The starting design was a 66-residue helical minibinder, set against a DUF5675 domain-containing protein from Algoriphagus. Every structure and binding outcome described here was predicted by computation, and none was measured.

Target sequence: MRLLLKRRYTPRGTPGRLYLGHRPLCLMREAPKACFGREHSCLEEGVYELSPEYTEESGWMIRVGKQGWIKSLGPDQLPTSGIMAPVTCYRAEGRPLFTRLAFQRLFDELGCCWERGEVVELQVVSLGVPYLRESCRIPSYS

Starting binder sequence: GIPVDPEEIESLYYFREIMEDPEQNKKFSEFFGEEGPKELLKIIYEYFLKNYDKEQVKEVFEEIFN

The predicted pose of the binder on its target:
Amino acid sequence: MRLLLKRRYTPRGTPGRLYLGHRPLCLMREAPKACFGREHSCLEEGVYELSPEYTEESGWMIRVGKQGWIKSLGPDQLPTSGIMAPVTCYRAEGRPLFTRLAFQRLFDELGCCWERGEVVELQVVSLGVPYLRESCRIPSYS
Amino acid sequence: GIPVDPEEIESLYYFREIMEDPEQNKKFSEFFGEEGPKELLKIIYEYFLKNYDKEQVKEVFEEIFN
């Protein structure tokens, strides 16, 4: 099984949409891209293996490769480096809603595959705007 | 049963605003398509029943959505 996260870079964060084939599963919150110079940064594009992980502090999470996690965050919590936080929907001002529901649905969806011993992967892709990509690059002569 | 989390009750009121406001409803439907706000409300209701006291959940949903 392979999920697809389509996301876009903004100075305040990296909002995304998570899919299984053509089926939308949930929305996703991440830290900004590293080139924005913030304390925390989102994961790089790539393909990552997903696995279940339990901790006493956070309960169940989904490990994303070696340095990332999908975990439930409340609406007032910001994602730190490598953290992906599921969201069901946003109100007009951008406040995330039903974040625990979004995580539970995603975890249950993947749990069926893990029980069968299937490998679950996440492909992370970013929709760059040309202006934003150019602003993150430093030309050799500038 | 476990009492319903007040933050999630607040989120239900916000979700009602999405359902009642044509602009917010339109943006929501562009992502979910046929699953629209009504189908998601059913999913939210089932989530509440799974995690909270059933009698309180029924009362809260009737108050907010009826």

The binder's Leu12, Phe15, Ile44 and Phe48 gathered around target Phe98, while acidic side chains in and just before helix 1 paired with target Arg91, Arg95 and Arg100. Helix 2 laid Phe28 and Phe31 on the target's strands, and helix 3 ran along the target helix bearing Leu101 and Arg105. Each candidate was made by editing the template, meaning the best binder up to that point.

## Candidate 1

The edit was serine in place of Tyr52, a loop residue that hydrogen-bonded to target Arg100. Following this edit, the complex showed impaired predicted binding, and the template stayed. Ser52 made no lasting contact, and binder Glu8 stopped packing against Arg100. Serine was probably too short to put its hydroxyl within reach.

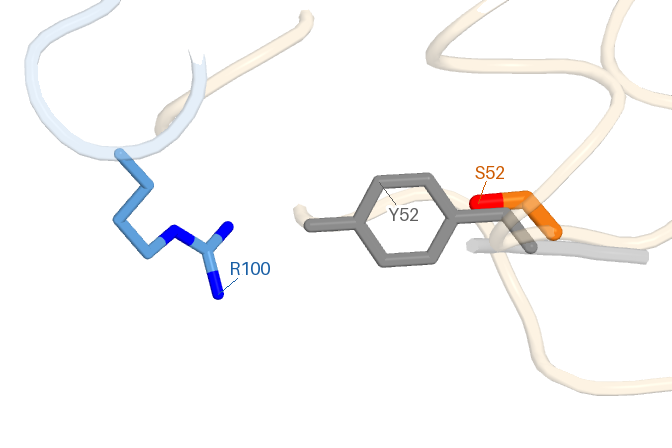
Serine in place of Tyr52 near target Arg100, with the old side chain gray, the new one orange and the target blue. In every panel, a dashed line is a polar contact in that particular model; the text counts only contacts that most of the models share.

## Candidate 2

Aspartate went in place of Phe15, which rested on target Cys89 and Phe98. Computationally, this binder bound far less favorably than the template and was set aside. It could not be placed reliably on the target, plausibly because a charge had replaced a ring in the hydrophobic cluster.

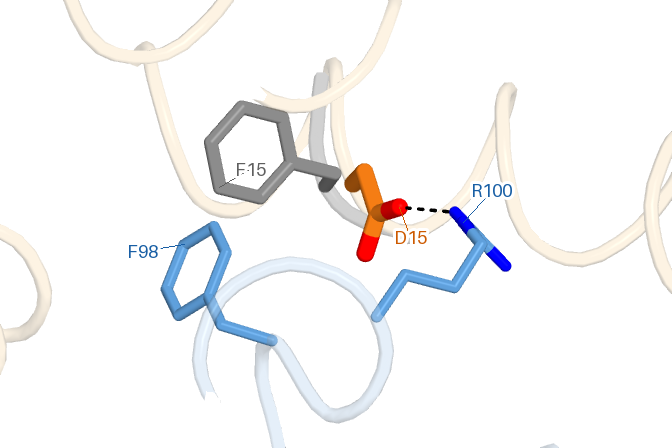
Aspartate in place of Phe15, with target Phe98 and Arg100 and the old binder overlaid on the new pose.

## Candidate 3

Helix 1 received aspartate in place of Ser11, asparagine in place of Tyr14 and lysine in place of Glu17. Ser11 had touched target Phe98. Tyr14 had lain against target Arg91, Arg95 and Leu97, hydrogen-bonding to Arg91, which also formed a salt bridge with Glu17.

With these edits, predicted binding improved, and the candidate became the template. Asp11 contacted target Leu97 and Phe98 and hydrogen-bonded to the Phe98 backbone. Asn14 kept the bond to Arg91, which binder Ile18 and Gln24 now also reached. These gains may have outweighed placing Lys17 beside a like charge and losing the bridge from binder Glu7 to Arg95, though no edit could be credited alone.

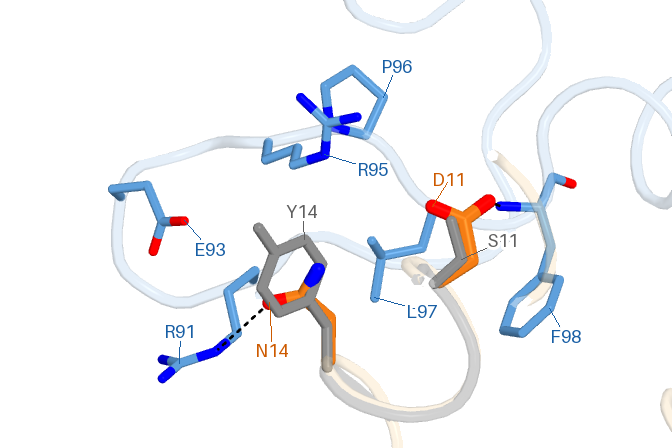
Asparagine in place of Tyr14 and aspartate in place of Ser11, near target Arg91, Arg95, Leu97 and Phe98.

## Candidate 4

The edits were glutamate in place of Gln24, which hydrogen-bonded to target Arg91 and touched Ala92, and alanine in place of Pro37, a helix 3 residue with no stable target contact. Judged against the template, the pair conferred improved predicted binding, and both were carried forward.

Glu24 formed a salt bridge with Arg91 and a hydrogen bond to the Ala92 backbone, and binder Ile43 gained contact with target Leu101. The charge pair was a likely contributor, although Ala37, still off the interface, might have steadied its helix.

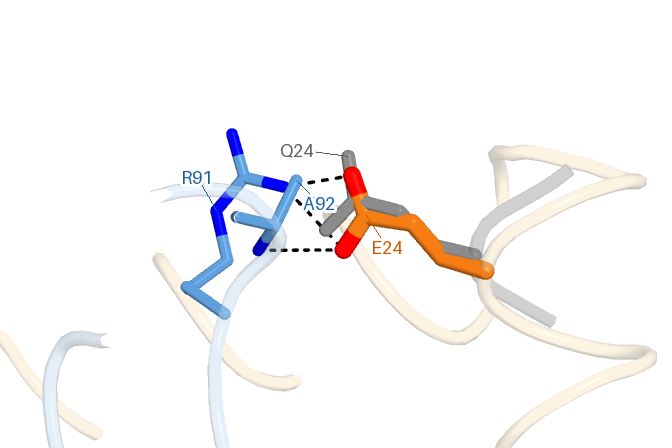
Glutamate in place of Gln24, with target Arg91 and Ala92.

## Candidate 5

Valine went in place of both Glu8 and Asp11. Glu8 had paired with target Arg100, while Asp11 had touched target Leu97 and Phe98 and bonded to the latter's backbone. Predicted affinity was severely compromised, and neither edit was kept. No dependable pose emerged, perhaps because valine could supply neither polar interaction.

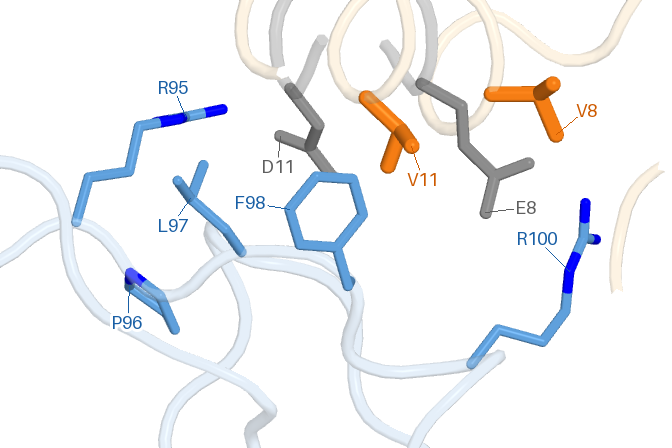
Valine in place of Asp11 and Glu8, near target Arg95, Leu97, Phe98 and Arg100.

## Candidate 6

This candidate had tryptophan in place of Phe32, a helix 2 residue that only grazed target Thr88. Following the edit, the modelled complex showed improved binding and became the template. Trp32 lay against target Pro24, Leu25, Cys26 and Thr88 and hydrogen-bonded to the Thr88 backbone, although binder Ile43 lost contact with target Leu101. The larger ring probably filled unused space while adding a donor that phenylalanine lacks.

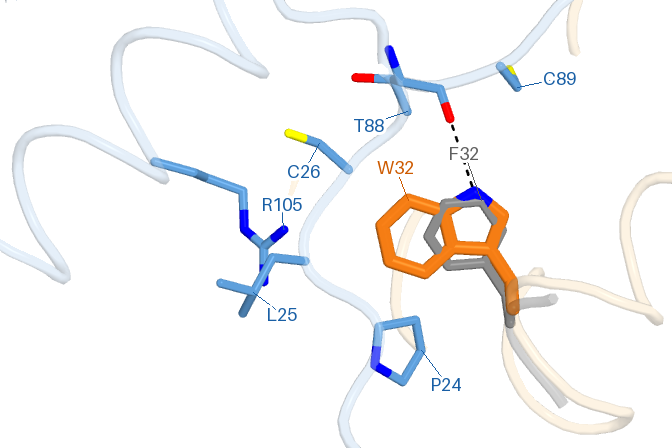
Tryptophan in place of Phe32, among target Pro24, Leu25, Cys26 and Thr88.

## Candidate 7

The edits were tryptophan in place of Asp11, serine in place of Asn14 and methionine in place of Tyr47. Asp11 by now paired with target Arg95 as well as holding Leu97 and Phe98. Asn14 touched target Arg91 and Leu97, and Tyr47 rested on target Leu101 and Gln104.

In the computation, this binder bound much less favorably than the template and was dropped. Trp11 kept the packing without the salt bridge or backbone bond, Ser14 lost contact, and Met47 met target Leu101 and Arg105. Binder Asp5 also lost its bridge to target Arg100. Loosened polar anchoring around helix 1 was one plausible cause.

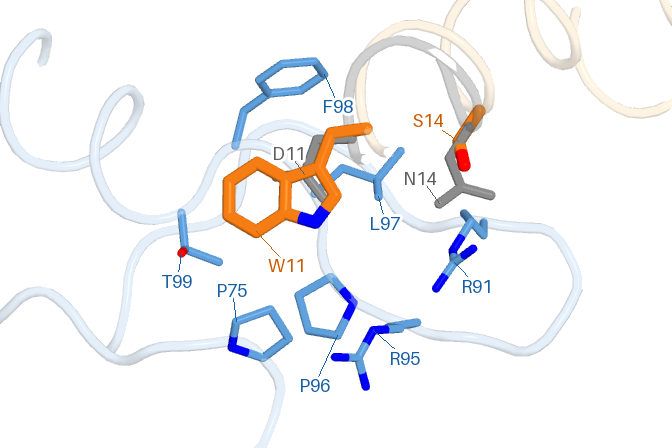
Tryptophan in place of Asp11 and serine in place of Asn14, near target Arg91, Arg95, Leu97 and Phe98.

## Candidate 8

Glutamate went in place of both Asn14 and Lys17, which lay against target Arg91, and isoleucine in place of Phe15, which touched target Cys89 and Phe98. With these edits, predicted binding weakened sharply, so the template stood.

Glu14 formed a salt bridge with Arg91, but Glu17 hardly reached it. Ile15 retained only Phe98, and binder Leu12 and Tyr47 lost their packing. Disturbance of the hydrophobic cluster may have cost more than the new bridge returned.

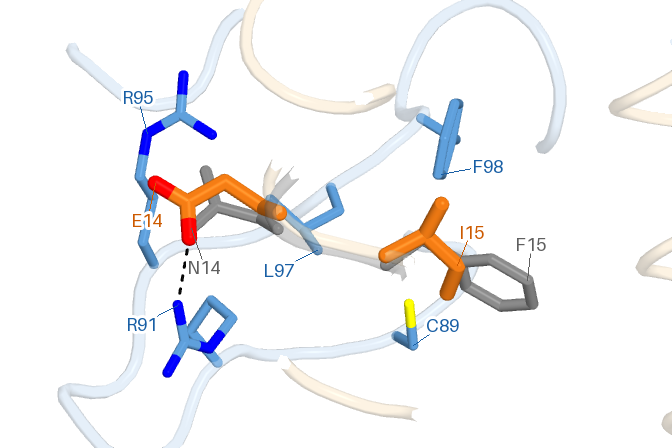
Glutamate in place of Asn14 and isoleucine in place of Phe15, near target Cys89, Arg91, Leu97 and Phe98.

## Candidate 9

The edit was lysine in place of Glu62, a helix 4 residue without a regular partner on the target. Judged against the template, it conferred essentially no change in predicted binding and was not kept. Lys62 likewise found no partner, which probably explained the tolerance for a reversed charge.

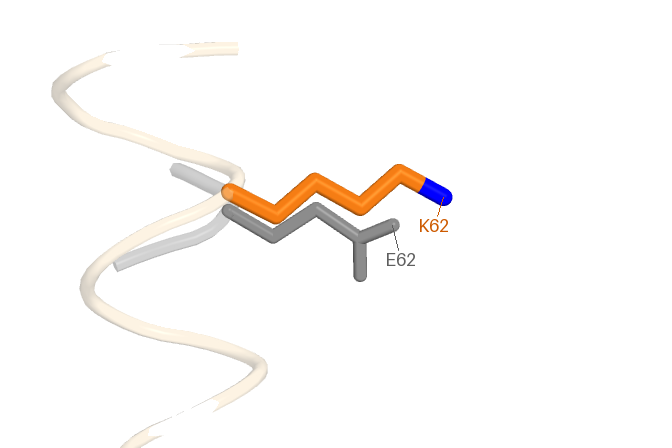
Lysine in place of Glu62, with no target residue near enough to draw.

## Candidate 10

This candidate carried tryptophan in place of Asp11, lysine in place of Ile44 and histidine in place of Tyr47. Asp11 had engaged target Arg95, Leu97 and Phe98; Ile44, target Phe98 and Leu101; and Tyr47, target Leu101 and Gln104.

Expected affinity fell steeply, and the edits were discarded. The pose was too uncertain to read contacts from. A charge among hydrophobic residues and the removal of Asp11's polar bonds could each have contributed.

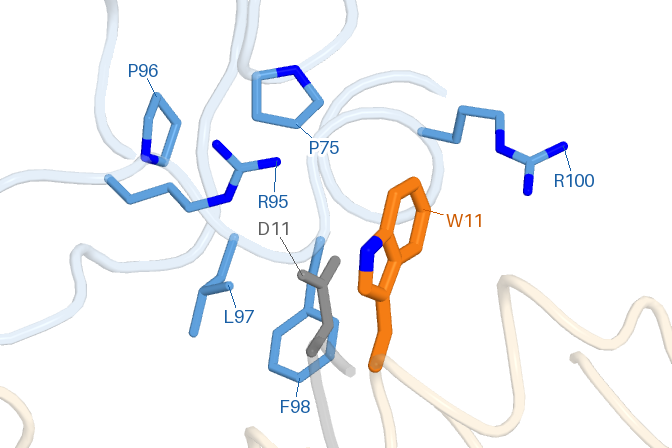
Tryptophan in place of Asp11, near target Arg95, Leu97, Phe98 and Arg100.

## Candidate 11

The edits were glutamate in place of Lys17, lysine in place of Glu24 and aspartate in place of Trp32. Lys17 had sat beside target Arg91, Glu24 had bonded to Arg91 and Ala92, and Trp32 had covered target Pro24 to Cys26 and Thr88.

Following these edits, the complex showed greatly impaired predicted binding, leaving the template unchanged. Glu17 paired with Arg91, but Lys24 and Asp32 held no contacts, and binder Phe31 left target Arg17 and Tyr19. The restored bridge apparently could not offset the losses along helix 2.

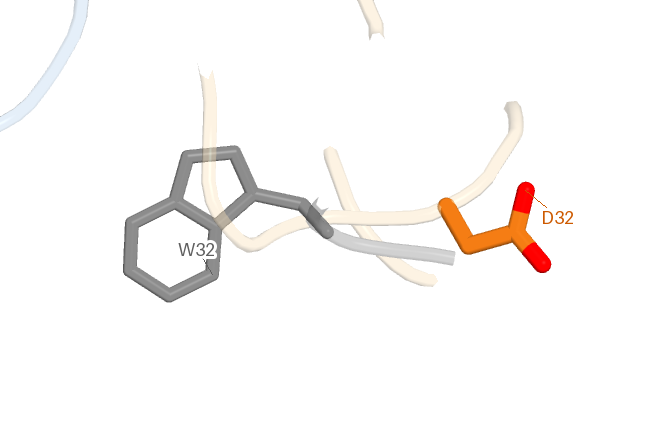
Aspartate in place of Trp32, with the old binder overlaid on the new pose and no target residue close enough to draw.

## Candidate 12

Tryptophan went in place of both Ile18 and Phe31, and aspartate in place of Ile43. Ile18 had touched target Arg91, and Ile43 target Arg105. Phe31 had sat among target Arg17, Tyr19, Pro24, Cys26 and Leu27.

Computationally, the binder bound far less favorably than the template and was not retained. Trp18 added a hydrogen bond to the backbone of target Tyr90, Trp31 kept the same neighbours, and Asp43 paired with Arg105. However, binder Lys17 left Arg91, and Glu24 lost its salt bridge there. Crowding near Arg91 was possible, but the contacts did not readily explain so large a drop.

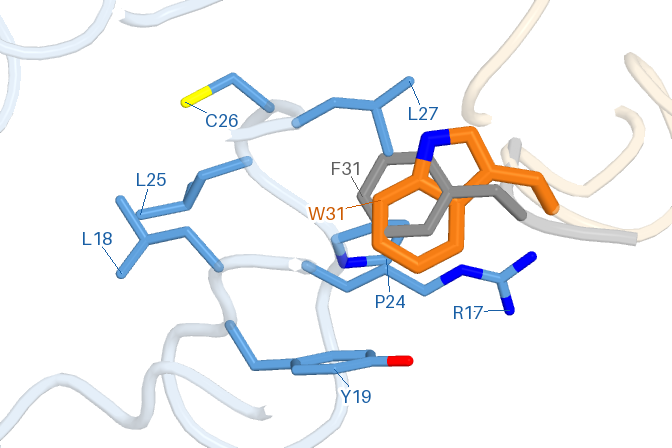
Tryptophan in place of Phe31, among target Arg17, Tyr19, Pro24, Cys26 and Leu27.

## Candidate 13

This candidate had valine in place of Ile43, which leaned on target Arg105. With the edit, predicted binding held about steady, and the template stayed. Val43 kept the contact, suggesting that isoleucine's extra carbon added little.

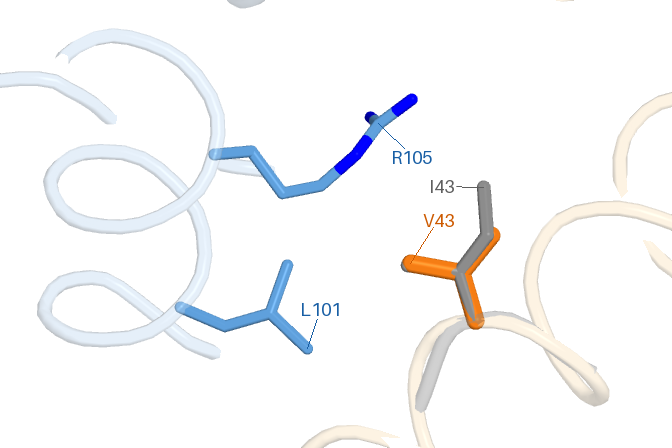
Valine in place of Ile43, with target Leu101 and Arg105.

## Candidate 14

Glutamate went in place of both Asn14 and Lys17, the neighbours of target Arg91, and tyrosine in place of Phe31, which lay on the target strands around Tyr19 and Cys26. Judged against the template, the set conferred no clear change in modelled binding and was not adopted.

Glu14 paired with Arg91 and Glu17 rested against it. Tyr31 kept the ring's packing and hydrogen-bonded to the backbones of target Leu18, Leu25 and Cys26. The new bonds may only have repaid the cost of shedding water. Candidate 8 shared both glutamates, which pointed to Ile15 as its main liability, unless Tyr31 masked a penalty here.

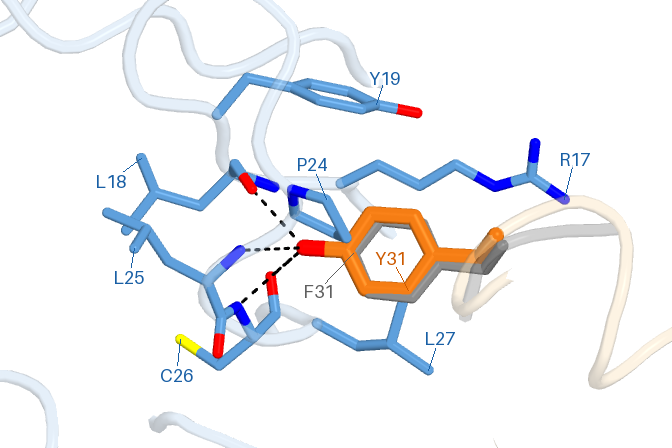
Tyrosine in place of Phe31, among target Leu18, Tyr19, Leu25 and Cys26.

## Candidate 15

The edits were aspartate in place of both Asn14 and Trp32, and lysine in place of Glu24. Asn14 and Glu24 had bonded to target Arg91, while Trp32 had covered target Pro24 to Cys26 and Thr88. Predicted affinity was heavily compromised, and the candidate was dropped. No trustworthy pose was found. As in candidate 11, removing the helix 2 anchors was a likely cause.

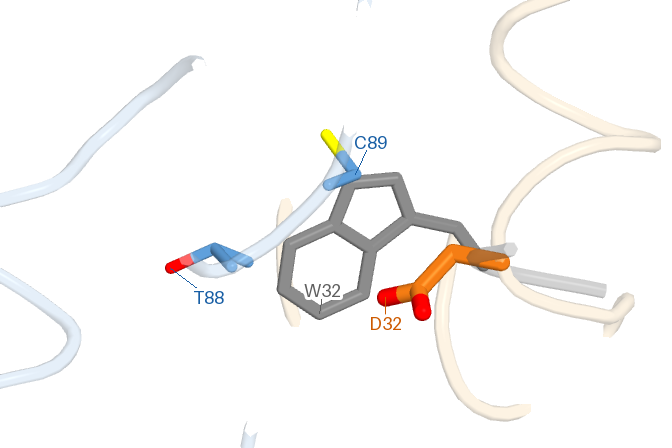
Aspartate in place of Trp32, with target Thr88 and Cys89 and the old binder overlaid on the new pose.

## Candidate 16

Serine went in place of both Asp11 and Trp32, and leucine in place of Glu24. Among their other contacts, these residues had hydrogen-bonded to the target backbone at Phe98, Thr88 and Ala92, respectively. Following the edits, computed binding was much poorer, and the template remained. The binder's placement was uncertain, plausibly because several anchors had gone together, and their shares could not be separated.

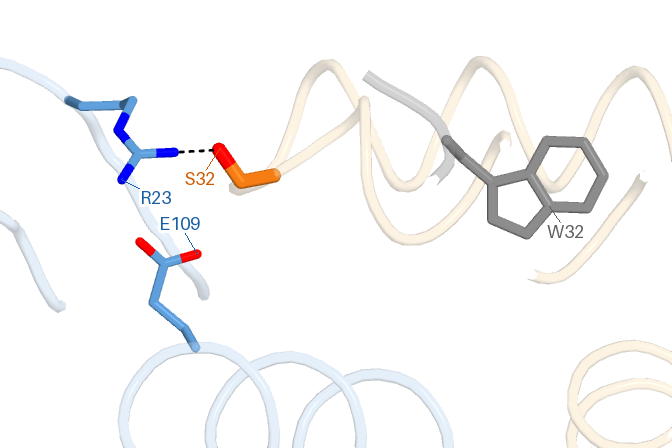
Serine in place of Trp32, with target Arg23 and Glu109 and the old binder overlaid on the new pose.

## Candidate 17

This candidate had leucine in place of Glu7, which touched target Pro75, and isoleucine in place of Glu8, which paired with target Arg100. It was computed to bind less favorably than the template and was set aside. Leu7 still met Pro75, but Ile8 only brushed target Phe98. Binder Asp5 lost its bridge to Arg100, and binder Tyr47 and Phe48 lost packing contacts. Depriving Arg100 of acidic partners probably contributed.

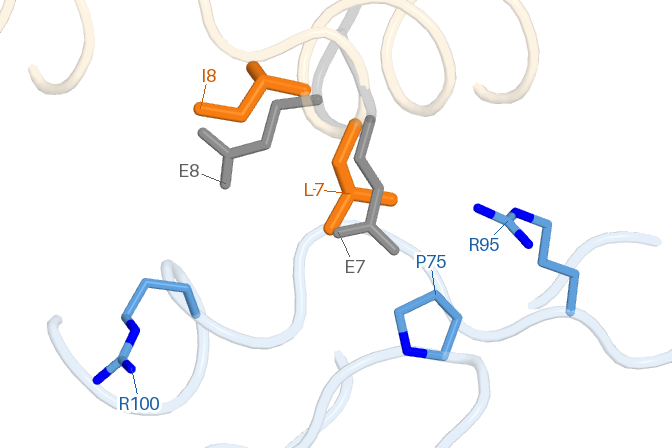
Leucine in place of Glu7 and isoleucine in place of Glu8, with target Pro75, Arg95 and Arg100.

## Candidate 18

The edits were aspartate in place of Glu8 and glutamine in place of both Lys50 and Tyr52. Glu8 and Tyr52 had bonded to target Arg100, while Lys50 only skimmed target Gln104 and Asp108.

With these edits, predicted binding weakened, and none was kept. Asp8 retained the salt bridge without the packing, Gln50 hydrogen-bonded to Gln104, and Gln52 lost contact. Binder Tyr47 gained a bond to Arg100, but binder Phe15 and Ile44 each lost some packing. Together with candidate 1, this suggested that shorter side chains served Arg100 less well.

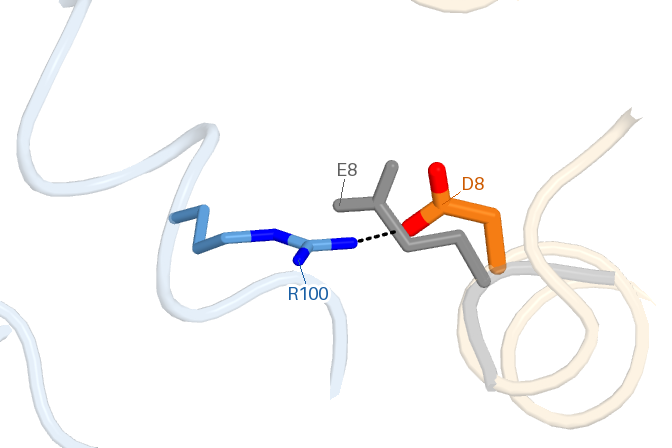
Aspartate in place of Glu8, with target Arg100.

## The final design

The best design was candidate 6, which had a confidently modelled interface and was predicted to bind far better than the start. It carried aspartate in place of Ser11, asparagine in place of Tyr14, lysine in place of Glu17, glutamate in place of Gln24, alanine in place of Pro37 and tryptophan in place of Phe32.

Final binder sequence: GIPVDPEEIEDLYNFRKIMEDPEENKKFSEFWGEEGAKELLKIIYEYFLKNYDKEQVKEVFEEIFN

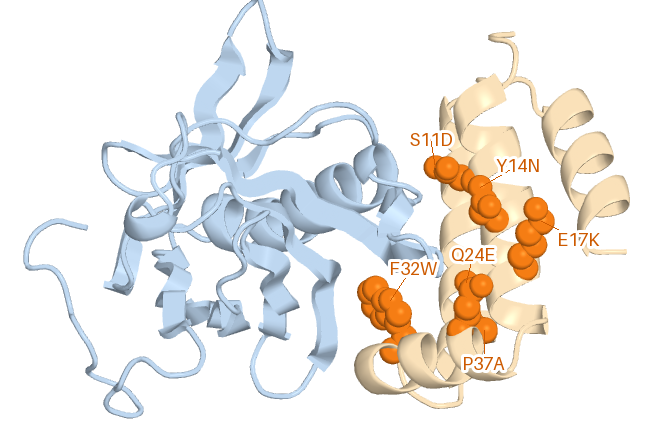
The whole final complex, with the target pale blue, the binder pale orange and side chains that differ from the start as orange spheres.

## What the predictions favored

The predictions favored a hydrophobic cluster around target Phe98 and Leu101, built from binder Leu12, Phe15, Ile44, Tyr47 and Phe48. On the target's strands they favored tryptophan at binder position 32, the only gain traced to a single edit, beside an aromatic residue at 31, where phenylalanine or tyrosine appeared in the better designs.

Around that core, they favored polar partners for the target's arginines: binder Asp5, Glu8 and Tyr52 for Arg100, Asp11 for Arg95, and Asn14 and Glu24 for Arg91. Binder Asp11, Glu24 and Trp32 each combined packing with a hydrogen bond to the target backbone, although the evidence for the two acids came from grouped edits. Valine at binder position 43 and lysine at 62 were tolerated.

The predictions disfavored charge in the hydrophobic cluster and a shorter side chain at binder position 52. They also disfavored combinations with hydrophobic residues at 8 or 11, loss of the acid at 24, or a small polar residue at 32. An added salt bridge or hydrogen bond was not enough on its own to improve predicted binding, particularly when established contacts were lost with it.